Client: Which surface of the target, a bacterial OmpA-like domain-containing protein, does my nanobody cover?

Target sequence: MGVIRQISQVLQQESGMNLKIVGHTDADGSDENNLALSQKRAEAVKNALVSVYGIDANRLRAEGKGETEPVADNTTTDGKAQNRRVEFIKI

Starting nanobody: EVQLVESGGGLVQPGGSLRLSCVGSGRTFSDLLFGWYRQAPGQEPEFLARILTSGKTYYADSVKGRFTISRDLAKSTVYLQMDYLKPEDTAVYYCNALSLRRISAAWGQGTQVTVSS

A model of the two together, with the target as the first chain:
């Protein structure tokens, strides 16, 4: 069972839970492109939760942060891969 | 990253009880949602129980009233108490840890539960 499916089940069980979906990039590329890319990633995850799993769109907020919140070293291949991520935050 | 190790499975007669244990790595254990699933051969995994970070619990209708999920944060352990076991409860039981923030899940190796007379 995939992780997005599990998250959809949690949202269905906890009807009052709302999530912010935050997209991130590594530091390659321009700030403007990374912001747009991260926003599109967050929106794609939101759209999947809504369209595939039937989650009410009003419960989800999609936001891109570009490369501004790294969690690993952007100078290494592994670090960049870790920074290319999406996070769910309870709101 | 969390690693999960399950124990407590085995052979039990109908009407019997078993307690499954799932020991985690301990780091960020309080930030994780834990669940139990089971899978019989040729079937999709079936959700059984979940415990949220708040301690709130949810159960599938098929096990409600017979199974109880709990956790001991000091021991980094999640439990599934299974009472009034039936042959249809025969399956491999899996512990699952879910991180919303990291959008990641970890699974135990599975433990076989066989309910047979």

Consultant: It covers the target's N-terminal helix and the neighboring C-terminal strand. Numbering runs sequentially along each chain, without an antibody scheme. The nanobody's CDR3 spans Val3, Gln6 and Ile7 on the helix and Val86 to Phe88 on the strand. CDR1 touches target Val10, while CDR2 reaches Val10, Gln13 and Glu14. Every structure and binding effect here is a computational prediction, not a measurement.

Client: Should L100Y/R101N/A105D be considered a gain-of-binding variant?

Consultant: No, it is predicted to lose binding. In CDR3, Tyr100 adds packing on target Phe88 and Lys90, and Asp105 hydrogen-bonds to target Gln6. However, Asn101 loses the arginine's backbone hydrogen bond to Phe88, and binder Ile103 leaves target Glu87. A looser hold on the strand may outweigh the additions.

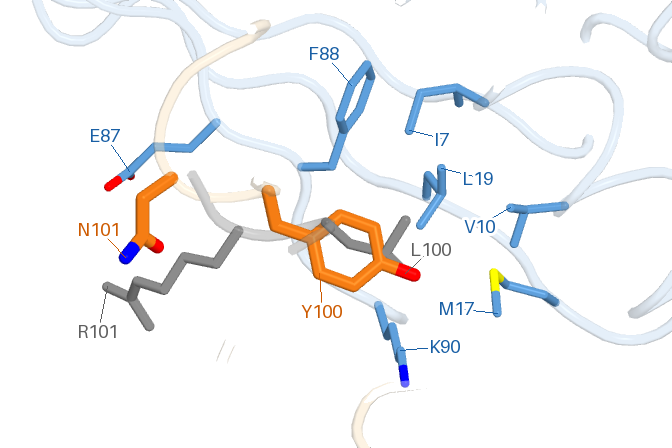
L100Y and R101N near target Ile7, Glu87, Phe88 and Lys90, with old side chains gray, new ones orange and target residues blue. In every panel, a dashed line is a polar contact in that particular model; the description keeps to bonds found in a majority of the models.

Client: Does R50M/Y58R/L100I improve binding to the target?

Consultant: No, it makes predicted binding much worse. In CDR2, Met50 cannot keep the arginine's hydrogen bond to target Gln13, and Arg58 trades the tyrosine's packing on target Glu14 for a salt bridge. Ile100 shifts from target Ile7 to Leu19 and Phe88, losing its backbone bond. Any of these could contribute.

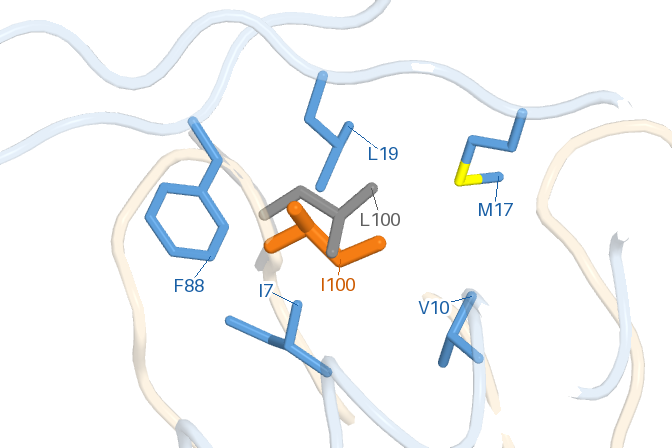
L100I beside target Ile7, Leu19 and Phe88.

Client: I'm planning to introduce L33T. What happens to binding?

Consultant: Predicted binding stays about the same. The smaller threonine gives up this CDR1 position's packing on target Val10, and binder Leu100 leaves target Ile7, while binder Arg50 gains a hydrogen bond to target Gln9. The contact at position 33 seems dispensable.

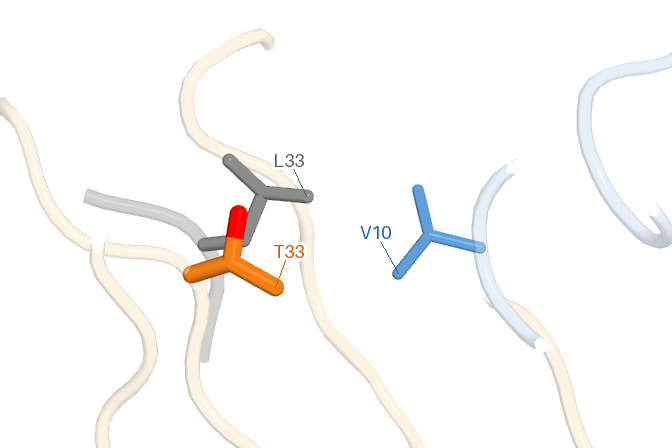
L33T beside target Val10.

Client: Would L52Y/Y58Q be a gain or a loss for binding?

Consultant: A large predicted loss, with no reliable placement of the nanobody. In the parent, both CDR2 residues rest against target Glu14, and Tyr58 also hydrogen-bonds to it and to the backbone of target Gln13. Glutamine probably cannot replace that combination of ring and hydroxyl, though added bulk at 52 may also matter.

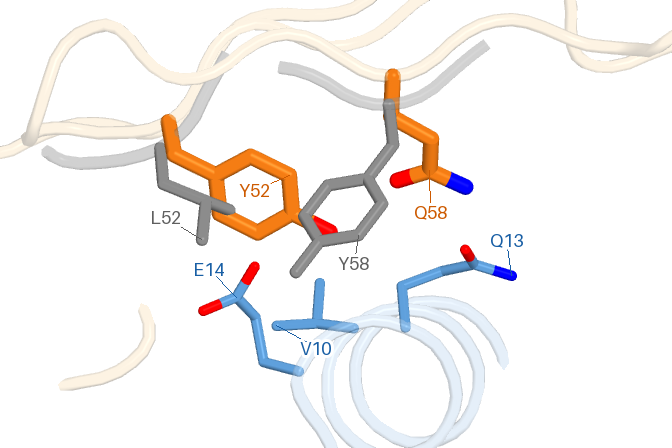
L52Y and Y58Q near target Val10, Gln13 and Glu14.

Client: Does S99D count as a gain-of-binding variant?

Consultant: Yes, it is predicted to gain binding, and it becomes the parent. Neither serine nor aspartate makes a lasting target contact from this CDR3 position. Nearby, binder Leu100 now packs against target Phe88, and binder Ile103 against target Ile7, so the aspartate may act indirectly through the loop's shape.

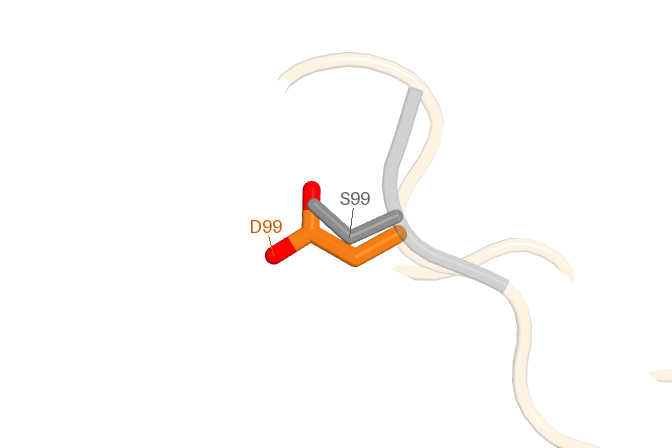
S99D, with no target residue close enough to be drawn.

Client: Does L98Q improve binding?

Consultant: No, predicted binding is far worse, and the complex has no dependable arrangement. The parent's Leu98, in CDR3, lies against target Gln6 and Ile7. Glutamine puts a polar amide there, which likely suits the hydrophobic Ile7 poorly.

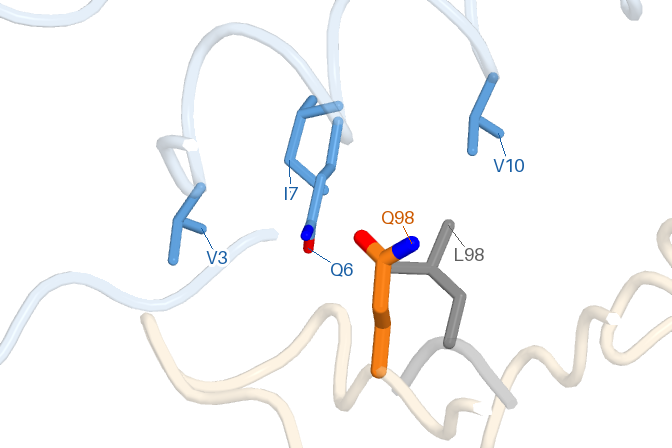
L98Q near target Val3, Gln6, Ile7 and Val10.

Client: What happens to binding if I introduce A105L?

Consultant: It is expected to decrease. Ala105 in CDR3 only grazes target Val3 and Gln6, whereas leucine packs against both, and the framework's Tyr37 gains a hydrogen bond to Gln6. The contacts don't explain the decline, so the parent keeps alanine.

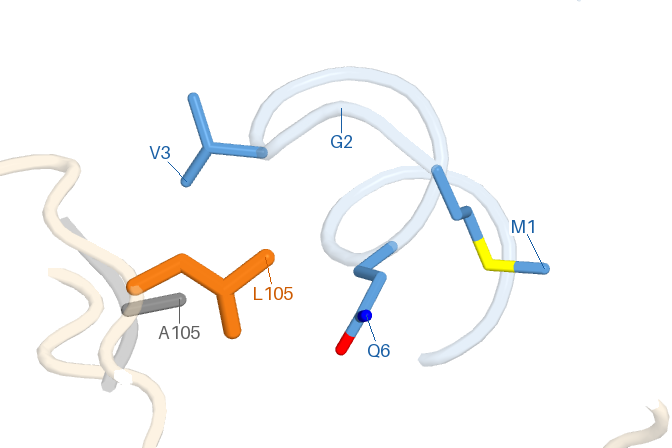
A105L near target Met1, Val3 and Gln6.

Client: Would N96S/L98V be a gain or a loss?

Consultant: A large loss, by prediction. Ser96 preserves the asparagine's hydrogen bond to target Gln6, but the shorter Val98 no longer reaches target Ile7, and binder Ile103 loses Ile7 too. This suggests that position 98 needs reach as well as hydrophobicity, although the serine may share responsibility.

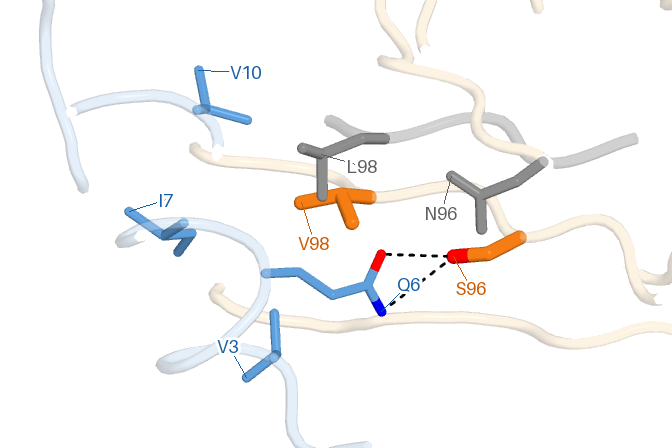
N96S and L98V near target Gln6 and Ile7.

Client: Should K56D/L98N/L100V be considered a gain-of-binding variant?

Consultant: No, it loses much of its predicted binding, and its position on the target is uncertain. Asp56 puts a negative charge where CDR2's lysine pairs with target Glu14. Asn98 and Val100 replace two leucines that cover target Ile7 with a polar and a shorter side chain. Each is a plausible cause.

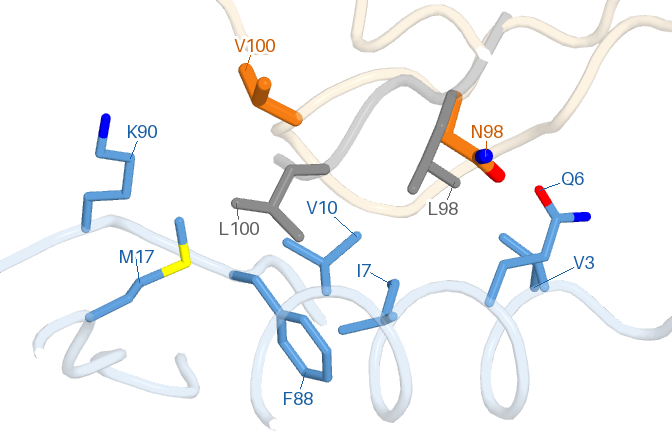
L98N and L100V laid onto the parent's pose, near target Gln6, Ile7 and Phe88.

Client: Does R50K/N96I/I103W improve binding?

Consultant: No, it makes modelled binding much worse, leaving no trustworthy pose. Lysine may not reproduce Arg50's hydrogen bond to target Gln13, and isoleucine's side chain cannot make Asn96's bond to target Gln6. Tryptophan may crowd the space Ile103 occupies between helix and strand. Their effects can't be separated.

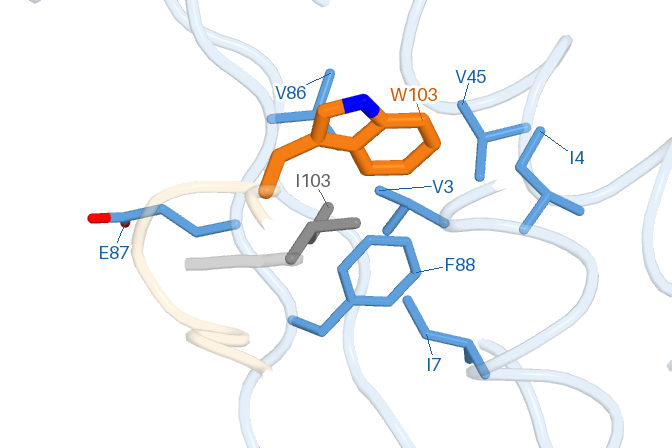
I103W among target Val3, Ile4, Ile7, Val86 and Phe88.

Client: I'm planning to introduce K56R/I103F. What happens to binding?

Consultant: Predicted binding increases, making this the parent, with Asp99 retained. Arg56 keeps the salt bridge to target Glu14. Phe103 keeps the isoleucine's contacts with target Val3, Ile7, Val86 and Phe88, and exchanges Glu87 for Ile4. The ring plausibly fills this hydrophobic groove better, though arginine may contribute too.

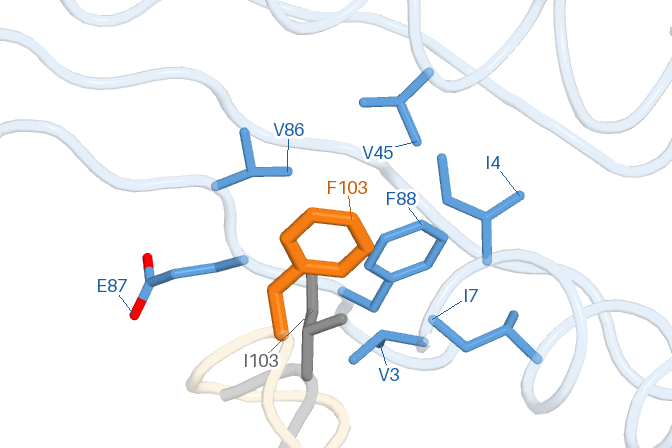
I103F among target Val3, Ile4, Ile7, Val86 and Phe88.

Client: Would R101N/F103I be a gain or a loss?

Consultant: A large computed loss. In this parent, Arg101 forms a salt bridge with target Glu87, which Asn101 merely brushes. Ile103 reaches neither Ile4 nor Ile7 of the target. CDR3 thus appears to loosen its grip on both strand and helix.

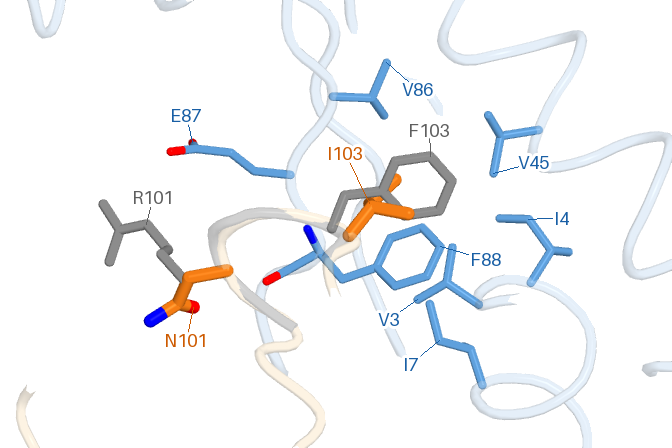
R101N and F103I near target Ile4, Ile7, Glu87 and Phe88.

Client: Is R101Y a gain-of-binding variant?

Consultant: No, predicted binding is roughly neutral, so arginine stays. Tyrosine gives up the salt bridge but hydrogen-bonds to target Glu87, lies against Glu87 and Ile89, and makes a backbone bond with Phe88. The charge seems replaceable when other contacts with the strand compensate.

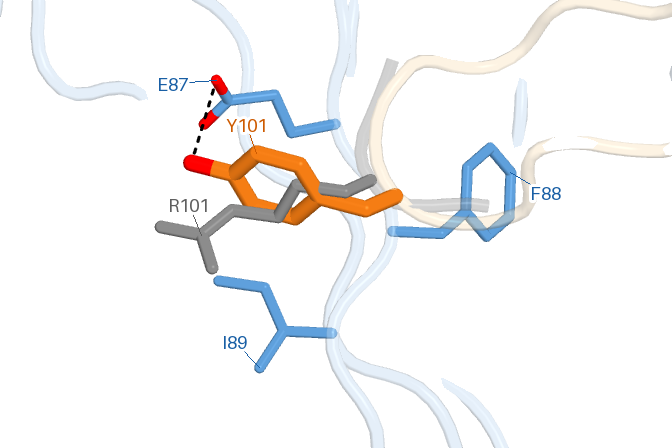
R101Y beside target Glu87, Phe88 and Ile89.

Client: Does L98E improve binding?

Consultant: No, predicted binding is much worse, with no convincing docked structure. Glutamate replaces the leucine that rests on target Gln6 and Ile7. Burying a charge beside Ile7 is probably costly, in line with the result for glutamine.

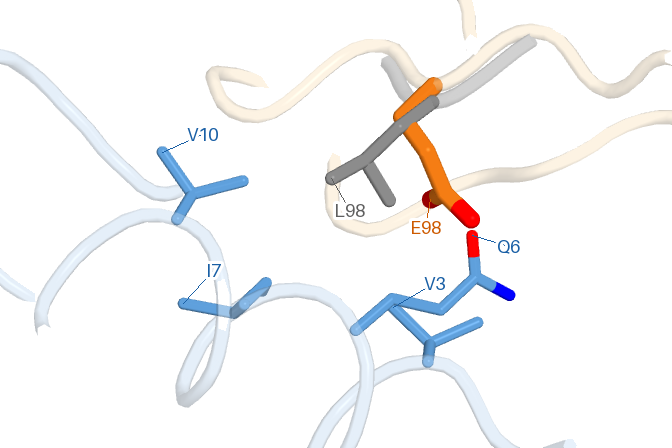
L98E laid onto the parent's pose, near target Gln6 and Ile7.

Client: What happens to binding with R102I/F103Y/S104T?

Consultant: It decreases in the prediction. Positions 102 and 104 still only skim target Val86 and Val3, and Tyr103 touches the same residues as phenylalanine. Its hydroxyl may be unwelcome in the hydrophobic groove, but binder Arg101 also loses its salt bridge to target Glu87, so the cause is unsettled.

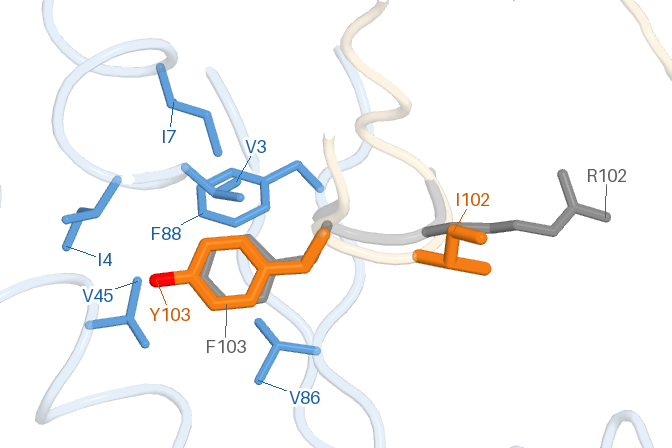
R102I and F103Y near target Val3, Ile4, Ile7, Val86 and Phe88.

Client: Would Y58S/L98R/R101D be a gain or a loss?

Consultant: A large predicted loss, without a credible binding pose. Ser58 lacks the ring that lies on target Gln13 and Glu14, Arg98 brings charge toward target Ile7, and Asp101 likely repels target Glu87, the arginine's partner. Three parts of the interface are disturbed at once.

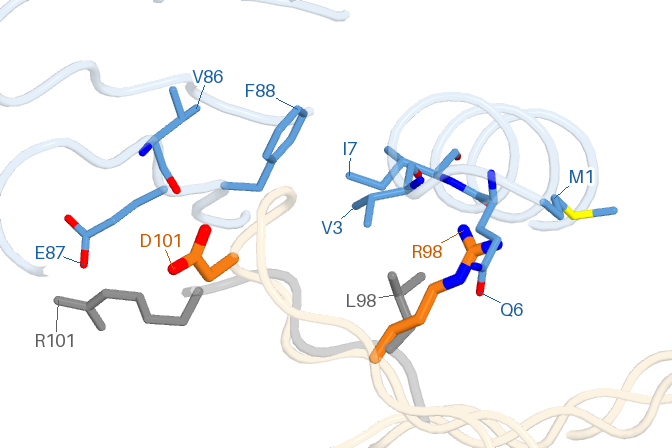
L98R and R101D laid onto the parent's pose, near target Gln6, Ile7 and Glu87.

Client: Should L52Y/Y58Q/R101K be considered a gain-of-binding variant?

Consultant: No, it is predicted to lose binding heavily. Tyr52 adds contact with target Val10, but Gln58 loses Glu14 and the backbone bond to Gln13, and binder Arg50 also loses its Gln13 bond. Lys101 swaps the Glu87 salt bridge for a backbone bond to target Phe88. The same CDR2 pair fares badly without the lysine, making it the likelier cause.

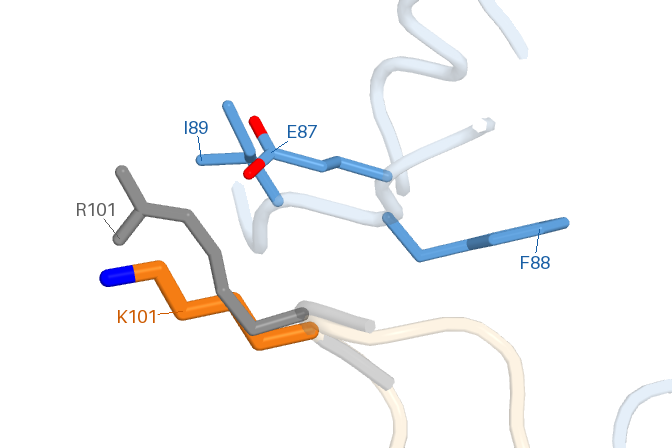
R101K beside target Glu87, Phe88 and Ile89.

Client: Does L52V/N96L/A105G improve binding?

Consultant: No, it makes predicted binding worse. Val52 still touches target Glu14, and Gly105 only grazes target Val3. Leu96 packs against target Gln6 but cannot supply the asparagine's hydrogen bond. That loss may matter, although binder Tyr37 picks up a bond to Gln6, and glycine could also loosen CDR3.

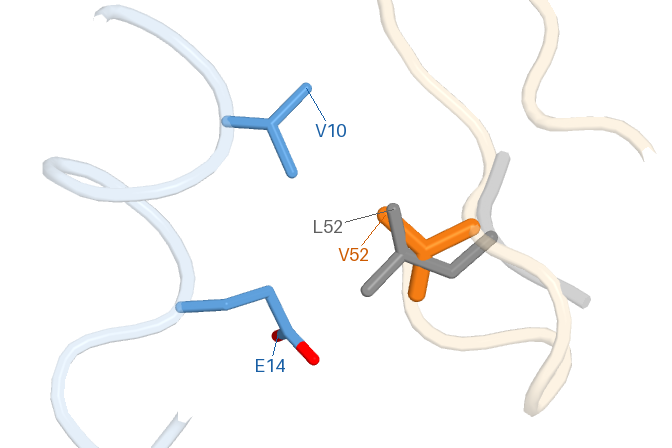
L52V beside target Val10 and Glu14.

Client: I'm planning to introduce T28S/L33I/R102P. What happens to binding?

Consultant: Predicted binding increases, and all three are carried forward. Position 28 in CDR1 stays clear of the target, and Ile33 keeps the Val10 contact. Pro102 packs against target Arg85, where arginine only skimmed Val86. Binder Leu100 leaves target Ile7, but Phe103 gains a backbone bond to Val86, and Arg101 settles against Glu87 and Ile89. Proline may stiffen CDR3 along the strand, though its effect isn't isolated.

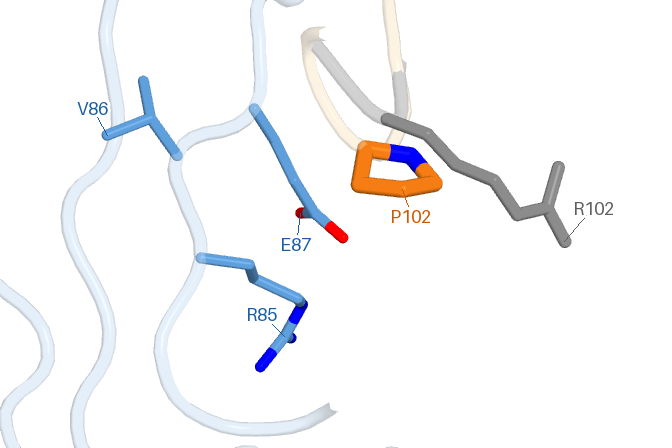
R102P beside target Arg85, Val86 and Glu87.

Client: Which design is best overall?

Consultant: The one carrying T28S/L33I/K56R/S99D/R102P/I103F. Its predicted binding is far better than the starting nanobody's, and its interface is modelled with confidence.

Final nanobody: EVQLVESGGGLVQPGGSLRLSCVGSGRSFSDLIFGWYRQAPGQEPEFLARILTSGRTYYADSVKGRFTISRDLAKSTVYLQMDYLKPEDTAVYYCNALDLRPFSAAWGQGTQVTVSS

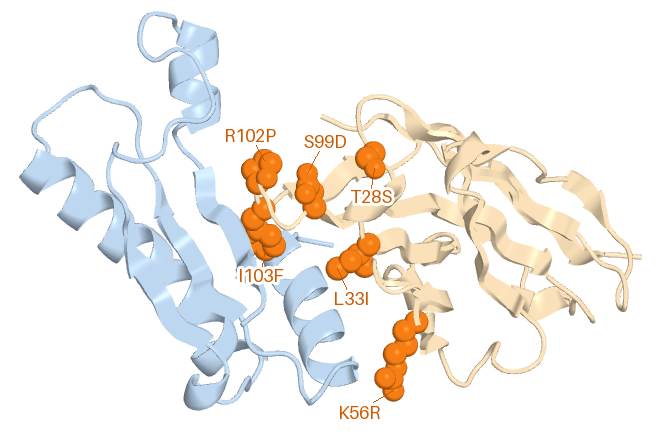
The final complex, with the target pale blue, the binder pale orange and side chains that differ from the start as orange spheres.

Client: So what does this target want from a binder?

Consultant: The predictions favor a hydrophobic CDR3 core: leucine at 98 against target Gln6 and Ile7, and phenylalanine at 103 between helix and strand. They also favor backbone hydrogen bonds from Leu100 and Phe103 to target Phe88 and Val86, with aspartate at 99 and proline at 102 possibly shaping the loop. Arginine or tyrosine at 101 suits target Glu87.

Around that core, they favor polar partners: Asn96 for target Gln6, Arg50 for Gln9 and Gln13, Tyr58 for Gln13 and Glu14, and a positive charge at 56 for Glu14. Much of that evidence comes from combined mutations. Position 33 seems tolerant.

The predictions argue most clearly against polar or charged residues at 98, and also against leucine at 105. More tentatively, avoid shortening 98, removing the ring at 58, putting tryptophan or tyrosine at 103, or placing acidic side chains opposite the target's glutamates.